# Fitting a nanobody to an acidic, helical face of an isomerase

The site on 5-carboxymethyl-2-hydroxymuconate isomerase from Methylophaga posed a problem of buried charge. Its largely helical surface mixed many carboxylates with small and nonpolar side chains. A binder had to cover that surface while compensating the acidic groups for the water they lost. All structures and all gains, losses and ties described here were computed, not measured.

Target sequence: MPHCIVEYSNTLLDRLSPAELLGTVHDVAEDSGLFVPAHIKSRAQGYDLFILDEKISDFIHVTVRLHQGRSVSQKQHLSSEILQAVSELVLGSVSITVEIVEMDSAAYTKQVFEDEAYGD

Starting nanobody: QVQLQESGGGLVQPGGSLRLSCAASGRISRIRSSSWFRQAPGKEREFVATALWRYGETFYADSVQGRFTVSRDNAKNTVYLQMNSLKPEDTAVYYCAIGARDSSSLYRRYWGQGTQVTVSS

This is the structural model for those sequences.
Amino acid sequence: MPHCIVEYSNTLLDRLSPAELLGTVHDVAEDSGLFVPAHIKSRAQGYDLFILDEKISDFIHVTVRLHQGRSVSQKQHLSSEILQAVSELVLGSVSITVEIVEMDSAAYTKQVFEDEAYGD
Amino acid sequence: QVQLQESGGGLVQPGGSLRLSCAASGRISRIRSSSWFRQAPGKEREFVATALWRYGETFYADSVQGRFTVSRDNAKNTVYLQMNSLKPEDTAVYYCAIGARDSSSLYRRYWGQGTQVTVSS
């Protein structure tokens, strides 16, 4: 069950739509074929306070948390595809990083509550 | 090669309406996302609207919420920004950006060249 978490510097907002950034990451995760589309959960957060090298004005960091069982090659491909897509969205001095993190499936618990009018 | 052609800008009185168009030509996949930005003279570019067409989600800046609407025509590879109840503060150059995969399946983002909108008495 992947969680896609996007963090970015708020100084990017003059040239970046956070919705487009998040939607792009979510879209790449779906296109990967590694997940059931309905299980992908994505969120984004901007930061006003951050410290980077003086030559680097902004950052984007993407974390994909997923269950164990994917190969190293599958995870590397996913991170590379996310990096490529996110790199298309920005210009200028930006640090872009993508991290794939395995969750312990035995310690992961979920429940989904649906509106009774839709779910049966 | 993909090219974006923006159109529909112009001079309009306060309270009026305009519809901006952004037509994509060339070999691309179905448009997956589109965004509109605007830049007034002497100011930084600011976000206006984003549509995530694959997911049916739309997002608007607070300053345009309820007045602007994004839409698309897939047959023409064209996205639109309908601008109603225009105010002098909406005067700016409006830029369209779209996201799609190219013929090599690489994600690409394309920009238009901008179209001027002037709202003046």

Numbering is sequential along each chain, with no antibody scheme. Every replacement was made in the binder, and each step was compared with the running best, initially the starting design.

## 1. S35Y and T50S

S35 in CDR1 hydrogen-bonded to target E20. T50 in CDR2 hydrogen-bonded to target S17 and lay against A19 and E20. For S35Y with T50S, the model predicted severely impaired binding, and both were dropped.

The variant could not be placed reliably on the target. Tyrosine may have been too large for the space beside E20, or serine may have missed threonine's methyl group; the pair did not separate these possibilities.

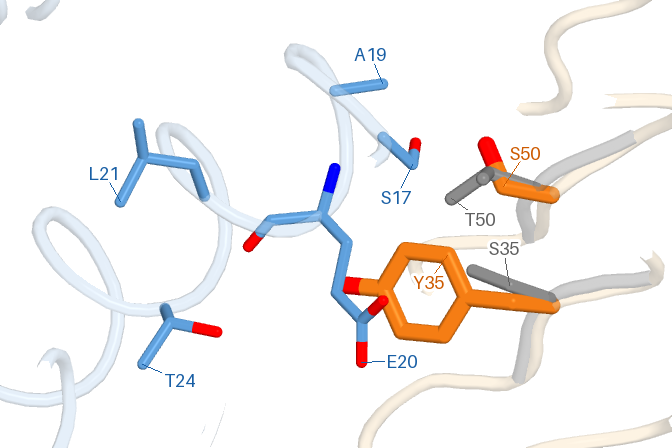
S35Y and T50S are laid onto the earlier pose near target S17, A19 and E20, with old side chains gray, new ones orange and target residues blue. Here and below, any dashes link polar atoms that lie close in one sampled model; the text counts only contacts that most of the models share.

## 2. T50N and L52M

This step combined T50N, beside target S17, A19 and E20, with L52M, where leucine rested on target G23. Given both, the binder was expected to bind far worse, so neither was kept.

No dependable pose emerged. Asparagine changes the reach of the polar group and methionine trades a branched side chain for a flexible one, so either could have spoiled a close fit.

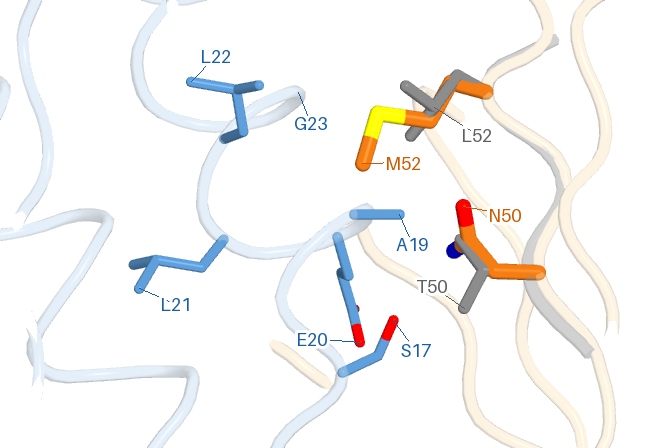
T50N and L52M are laid onto the earlier pose near target S17, A19, E20 and G23.

## 3. R54I

R54 in CDR2 lay along target D27 and E30 and formed salt bridges with both and with D31. After R54I, the binder showed a large loss in predicted affinity, and arginine stayed.

The model found no convincing arrangement for the complex. Isoleucine has neither charge nor hydrogen-bonding groups, which probably left this acidic cluster short of a partner.

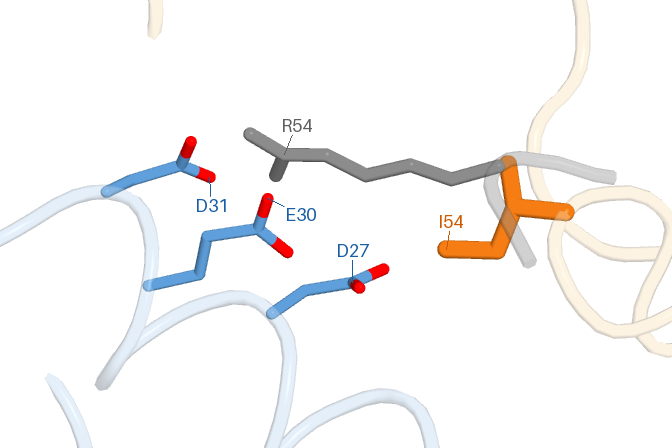
R54I is shown with target D27, E30 and D31.

## 4. L52F

L52F put an aromatic ring where leucine met target G23. The model reported greatly impaired binding, and the replacement was discarded.

The pose was again uncertain. Glycine leaves a shallow hollow on a helix, and a rigid ring may have fitted it less well than leucine did.

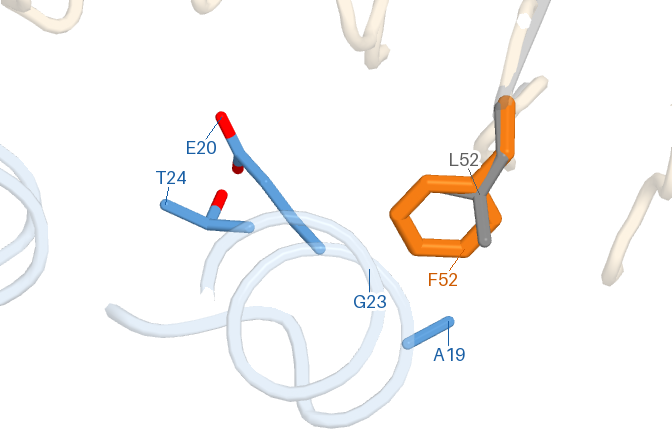
L52F is laid onto the earlier pose near target A19, E20, G23 and T24.

## 5. S35A and R109P

S35 hydrogen-bonded to target E20, while R109 in CDR3 formed a salt bridge with that same glutamate, lay against E88 and L89, and hydrogen-bonded to the L89 backbone. With S35A and R109P, the binder was predicted to bind much more weakly. Neither was carried forward.

No trustworthy complex resulted. Both replacements removed a partner of E20, and proline could also have distorted CDR3, so the blame could not be divided.

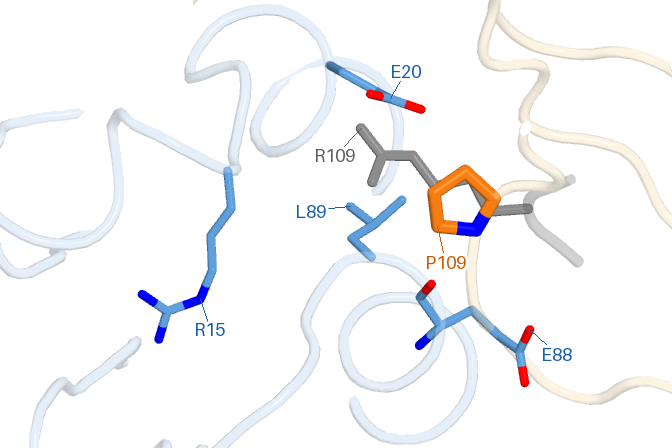
R109P is laid onto the earlier pose near target E20, E88 and L89.

## 6. R32E

R32 in CDR1 rested against target D27 and formed salt bridges with D27 and D31. After R32E, computed affinity fell far below that of the running best, which was retained.

The glutamate sat close to D27, replacing attraction with likely repulsion. Elsewhere, binder R101 lost its salt bridge to target E81 and binder Y107 its hydrogen bond to target T24, suggesting that the disturbance spread to CDR3.

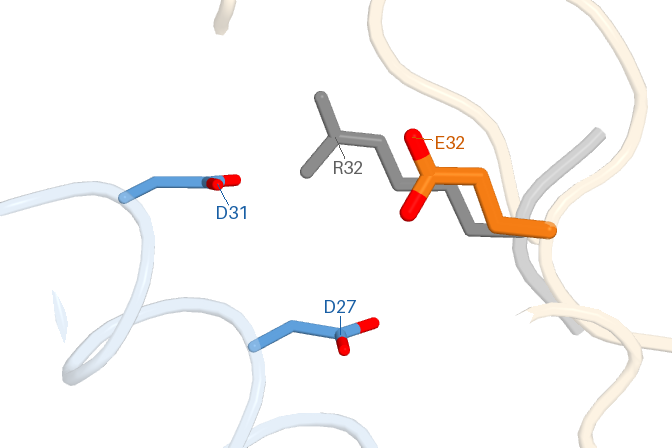
R32E is shown with target D27 and D31.

## 7. Y55N

Y55 in CDR2 lay against target H26 and D27 and hydrogen-bonded to D27 and E30. The modelled result of Y55N was impaired binding, and tyrosine was kept.

Asparagine made no lasting contact, and neighboring L52 came away from target G23. New contacts appeared, including binder S33 with target E20, but apparently did not compensate. The shorter side chain probably could not reach the surface that the ring had covered.

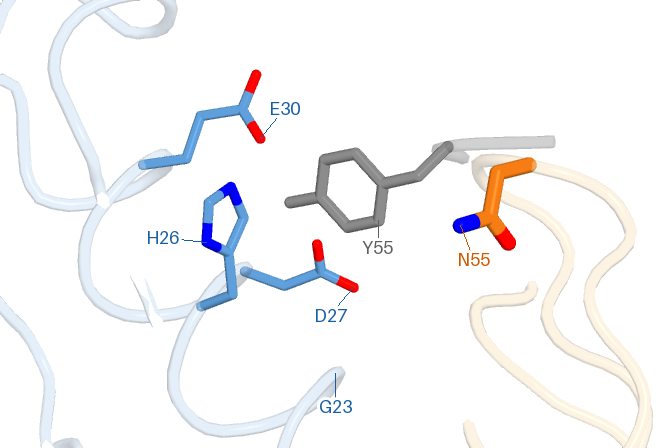
Y55N is shown with target G23, H26, D27 and E30.

## 8. R101T

R101 in CDR3 formed salt bridges with target D31 and E81. Given R101T, the binder was expected to bind far worse, and the replacement was rejected.

Its placement on the target became unreliable. Threonine is short and neutral, so it presumably could not span or offset these carboxylates.

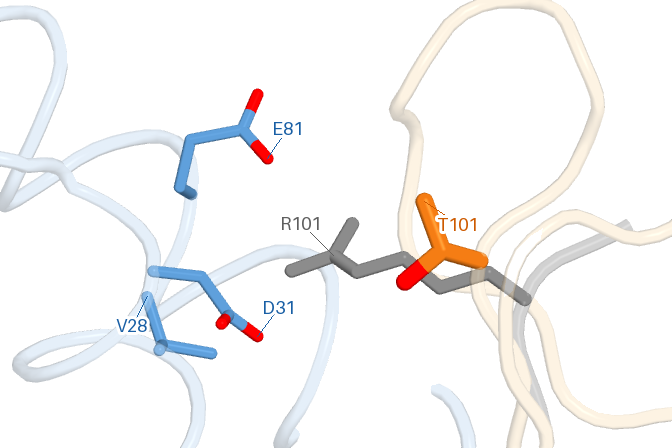
R101T is shown with target V28, D31 and E81.

## 9. R54N and Y107H

R54 paired with target D27, E30 and D31. Y107 in CDR3 lay against target T24 and A85, hydrogen-bonded to T24, and made a backbone hydrogen bond with Q84. After R54N with Y107H, predicted affinity dropped sharply, and both were set aside.

The model did not settle on a pose. Losing the charge at 54 might have sufficed, as step 3 suggested, so little could be learned about histidine at 107.

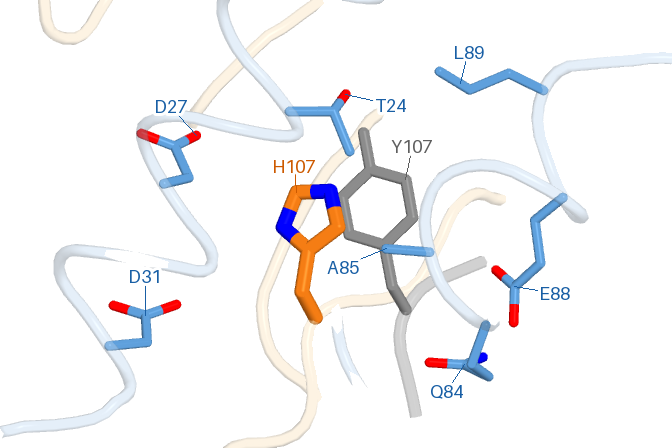
Y107H is shown with target T24, Q84, A85 and neighboring residues.

## 10. E57I

E57 in CDR2 had no persistent contact with the target. For E57I, the model predicted improved binding, and this variant became the running best.

Isoleucine at most grazed target A19. Around it, binder L52 gained contact with A19, F59 with target P18, and F47 formed a backbone hydrogen bond with target D14. Binder E44 no longer sat near the like-charged D14, although R54 gave up its salt bridge to D31. Removing a negative charge near an acidic target plausibly helped, as may the small shift in seating.

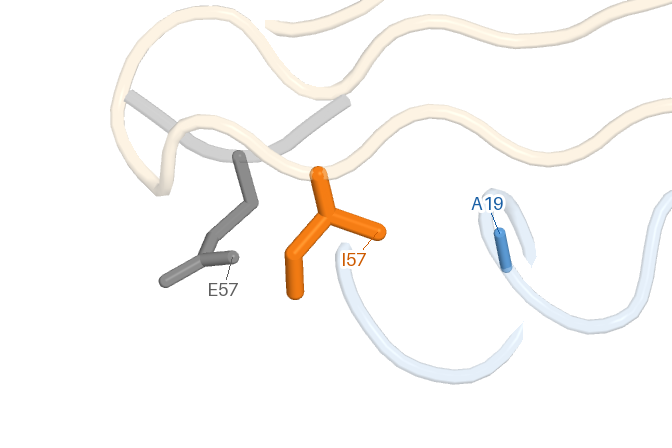
E57I is shown with target A19.

## 11. G99Y

G99, near the base of CDR3, did not consistently touch the target. With G99Y, the binder was predicted to bind much worse, and the running best was unchanged.

The ring reached target E88 and L89, and binder S33 engaged target E20. However, binder R101 lost its salt bridge to D31, Y107 its packing against T24, and L52 its contact with G23. The added bulk may have displaced the loop at a cost greater than the new surface repaid.

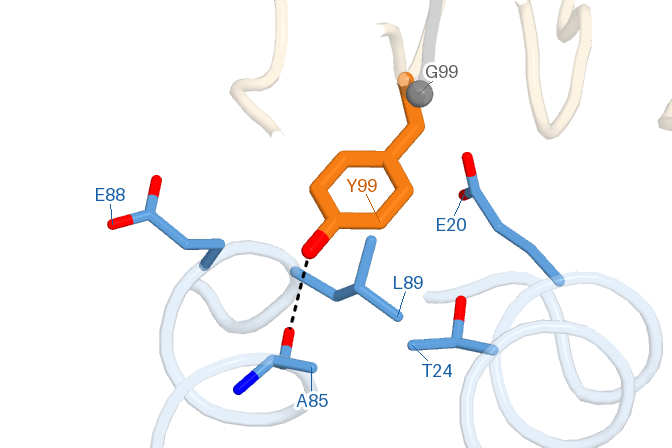
G99Y is shown with target T24, A85, E88 and L89.

## 12. G99Y and A100L

Here G99Y was accompanied by A100L; neither original residue had a stable target contact. After the pair, the binder showed a gain in computed affinity and became the running best, now carrying E57I, G99Y and A100L.

Y99 lay against target T24 and L89 and hydrogen-bonded to the A85 backbone. Binder R101 kept its salt bridge to D31, though the L52 contact with G23 and the Y107 packing against T24 were again lost. L100 itself stayed off the target, yet it was the only difference from step 11. It probably shaped the loop so that tyrosine could sit productively. A100L was not tried alone.

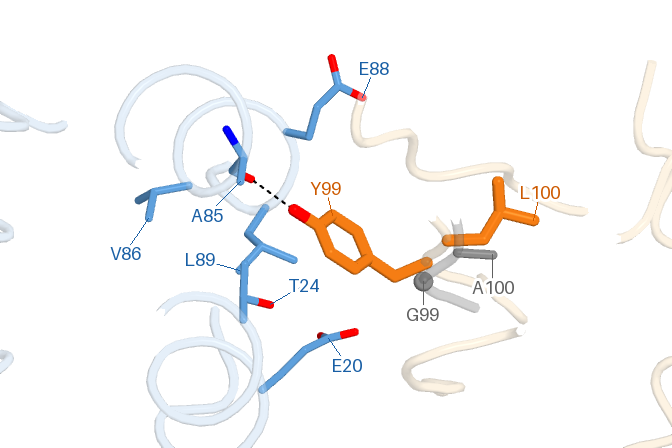
G99Y and A100L are shown with target T24, A85, E88 and L89.

## 13. I57E and Y99R

I57E restored glutamate where isoleucine just brushed target A19, and Y99R replaced the ring that met T24, A85 and L89. The model indicated heavily impaired binding, so both were dropped.

R99 contacted and hydrogen-bonded to T24 and formed a salt bridge with D27, but no longer engaged A85 or L89. E57 made no sustained contact. The new ion pair did not rescue the variant, though undoing step 10 could have explained part of the loss.

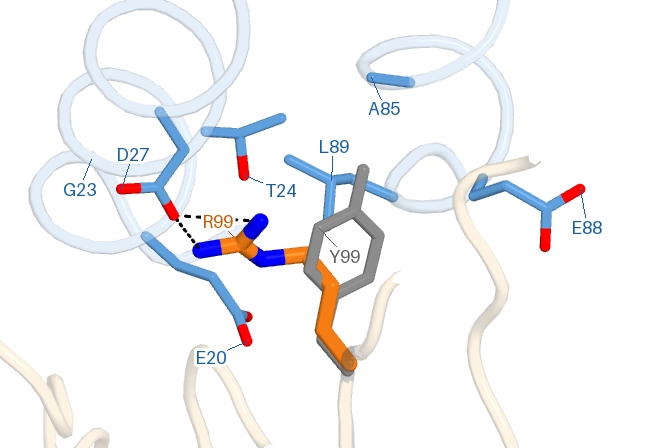
Y99R is shown with target T24, D27, A85 and L89.

## 14. Y55F

In the running best, Y55 rested on target H26 and D27 and hydrogen-bonded to D27. Given Y55F, the binder was expected to bind about as well as before, and tyrosine remained.

Phenylalanine preserved the packing without the hydrogen bond. Together with Y55N, this suggested that the ring mattered more than its hydroxyl.

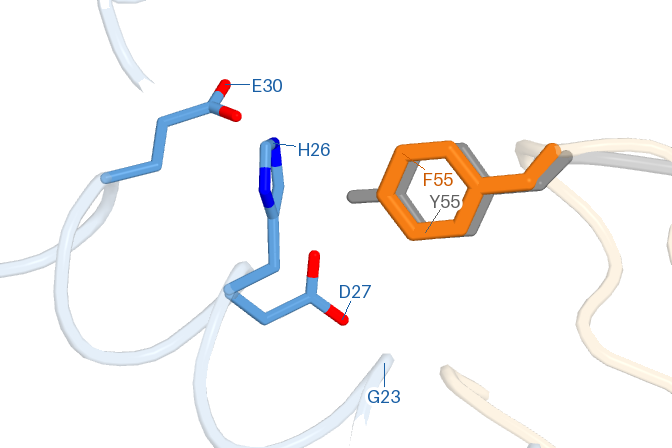
Y55F is shown with target H26, D27 and E30.

## 15. R32H

R32 still formed salt bridges with target D27 and D31. After R32H, the binder showed a loss in predicted affinity, and arginine was retained.

Histidine lay against target G23 and D27 and hydrogen-bonded to T24 and D27, but made no salt bridge. The setback was milder than with glutamate, albeit in a different background. That order fitted a position favoring positive charge, for which largely neutral hydrogen bonding was an incomplete substitute.

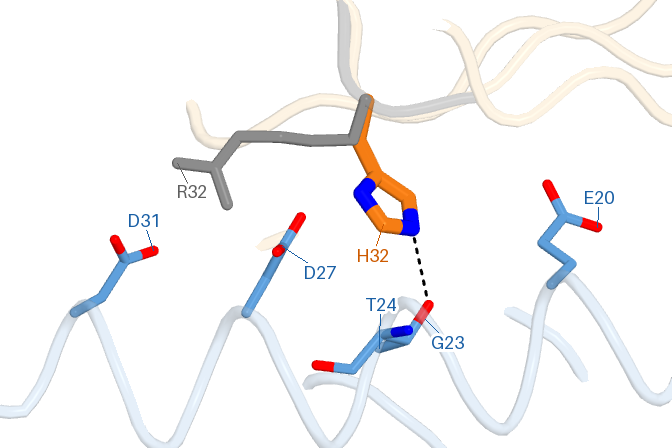
R32H is shown with target G23, T24, D27 and D31.

## 16. R101A

R101 now lay against target D31 and formed a salt bridge with it. The model predicted strongly impaired binding for R101A, which was discarded.

Alanine lost touch with the target, and binder Y107 lost its packing against Q84. Binder R30 took up a salt bridge with D31, but apparently could not stand in. As with threonine, the result pointed to a need for a long, positive side chain at this particular position.

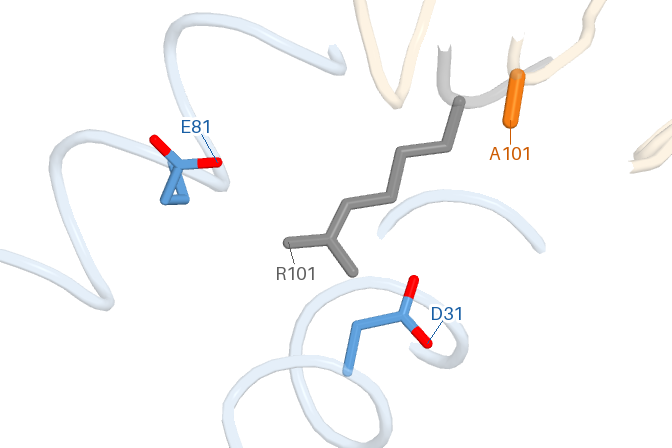
R101A is shown with target D31 and E81.

## 17. S35T and Y99R

S35 hydrogen-bonded to target E20, and Y99 engaged T24, L89 and the A85 backbone. With S35T and Y99R, the binder was expected to bind far worse, and neither was kept.

T35 maintained the bond to E20, although binder S33 lost its contacts there. R99 again turned to T24 and D27 and left A85 and L89. Its presence in both this loss and step 13 made it the likelier cause, but it was never isolated.

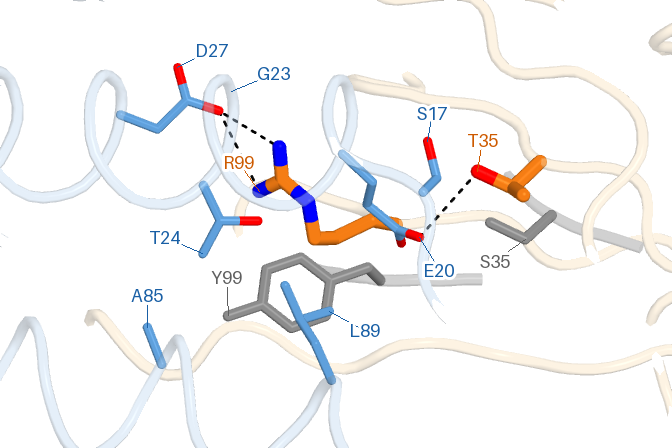
S35T and Y99R are shown with target E20, T24, D27, A85 and L89.

## The resulting design and what the target favored

The overall best came from step 12 and carried E57I, G99Y and A100L. It was predicted to bind far better than the start, with a confidently modelled interface.

Final nanobody: QVQLQESGGGLVQPGGSLRLSCAASGRISRIRSSSWFRQAPGKEREFVATALWRYGITFYADSVQGRFTVSRDNAKNTVYLQMNSLKPEDTAVYYCAIYLRDSSSLYRRYWGQGTQVTVSS

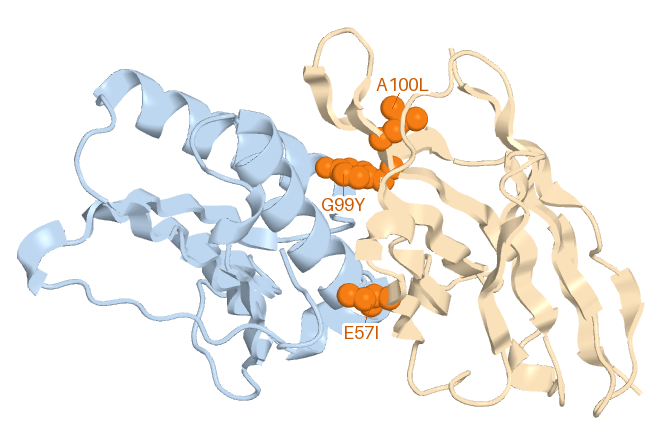
The whole final complex shows the target in pale blue and the binder in pale orange, with side chains that differ from the start as orange spheres.

Above all, the predictions favored arginine at binder positions 32, 54 and 101, facing target D27, E30 and D31. Every variant that removed one of them fared worse, even when other contacts formed. Target E20 was served by binder S33, S35 and R109; these looked worth preserving, although 33 was never changed and the other two only in pairs.

Among uncharged contacts, the predictions favored an aromatic ring at 55, with or without a hydroxyl, against target H26 and D27. They preferred leucine to phenylalanine at 52, and isoleucine to glutamate at 57. Tyrosine at 99 suited target T24, A85 and L89, but only with leucine at 100. Binder F47, T50, F59 and Y107 completed the interface without being tested individually.

The choices to avoid, on these predictions, were negative charge beside the acidic cluster, short replacements for its arginine partners, and bulk at 99 without support from the loop. Extra positive charge was no general remedy: both variants with arginine at 99 gained a salt bridge and still fared far worse.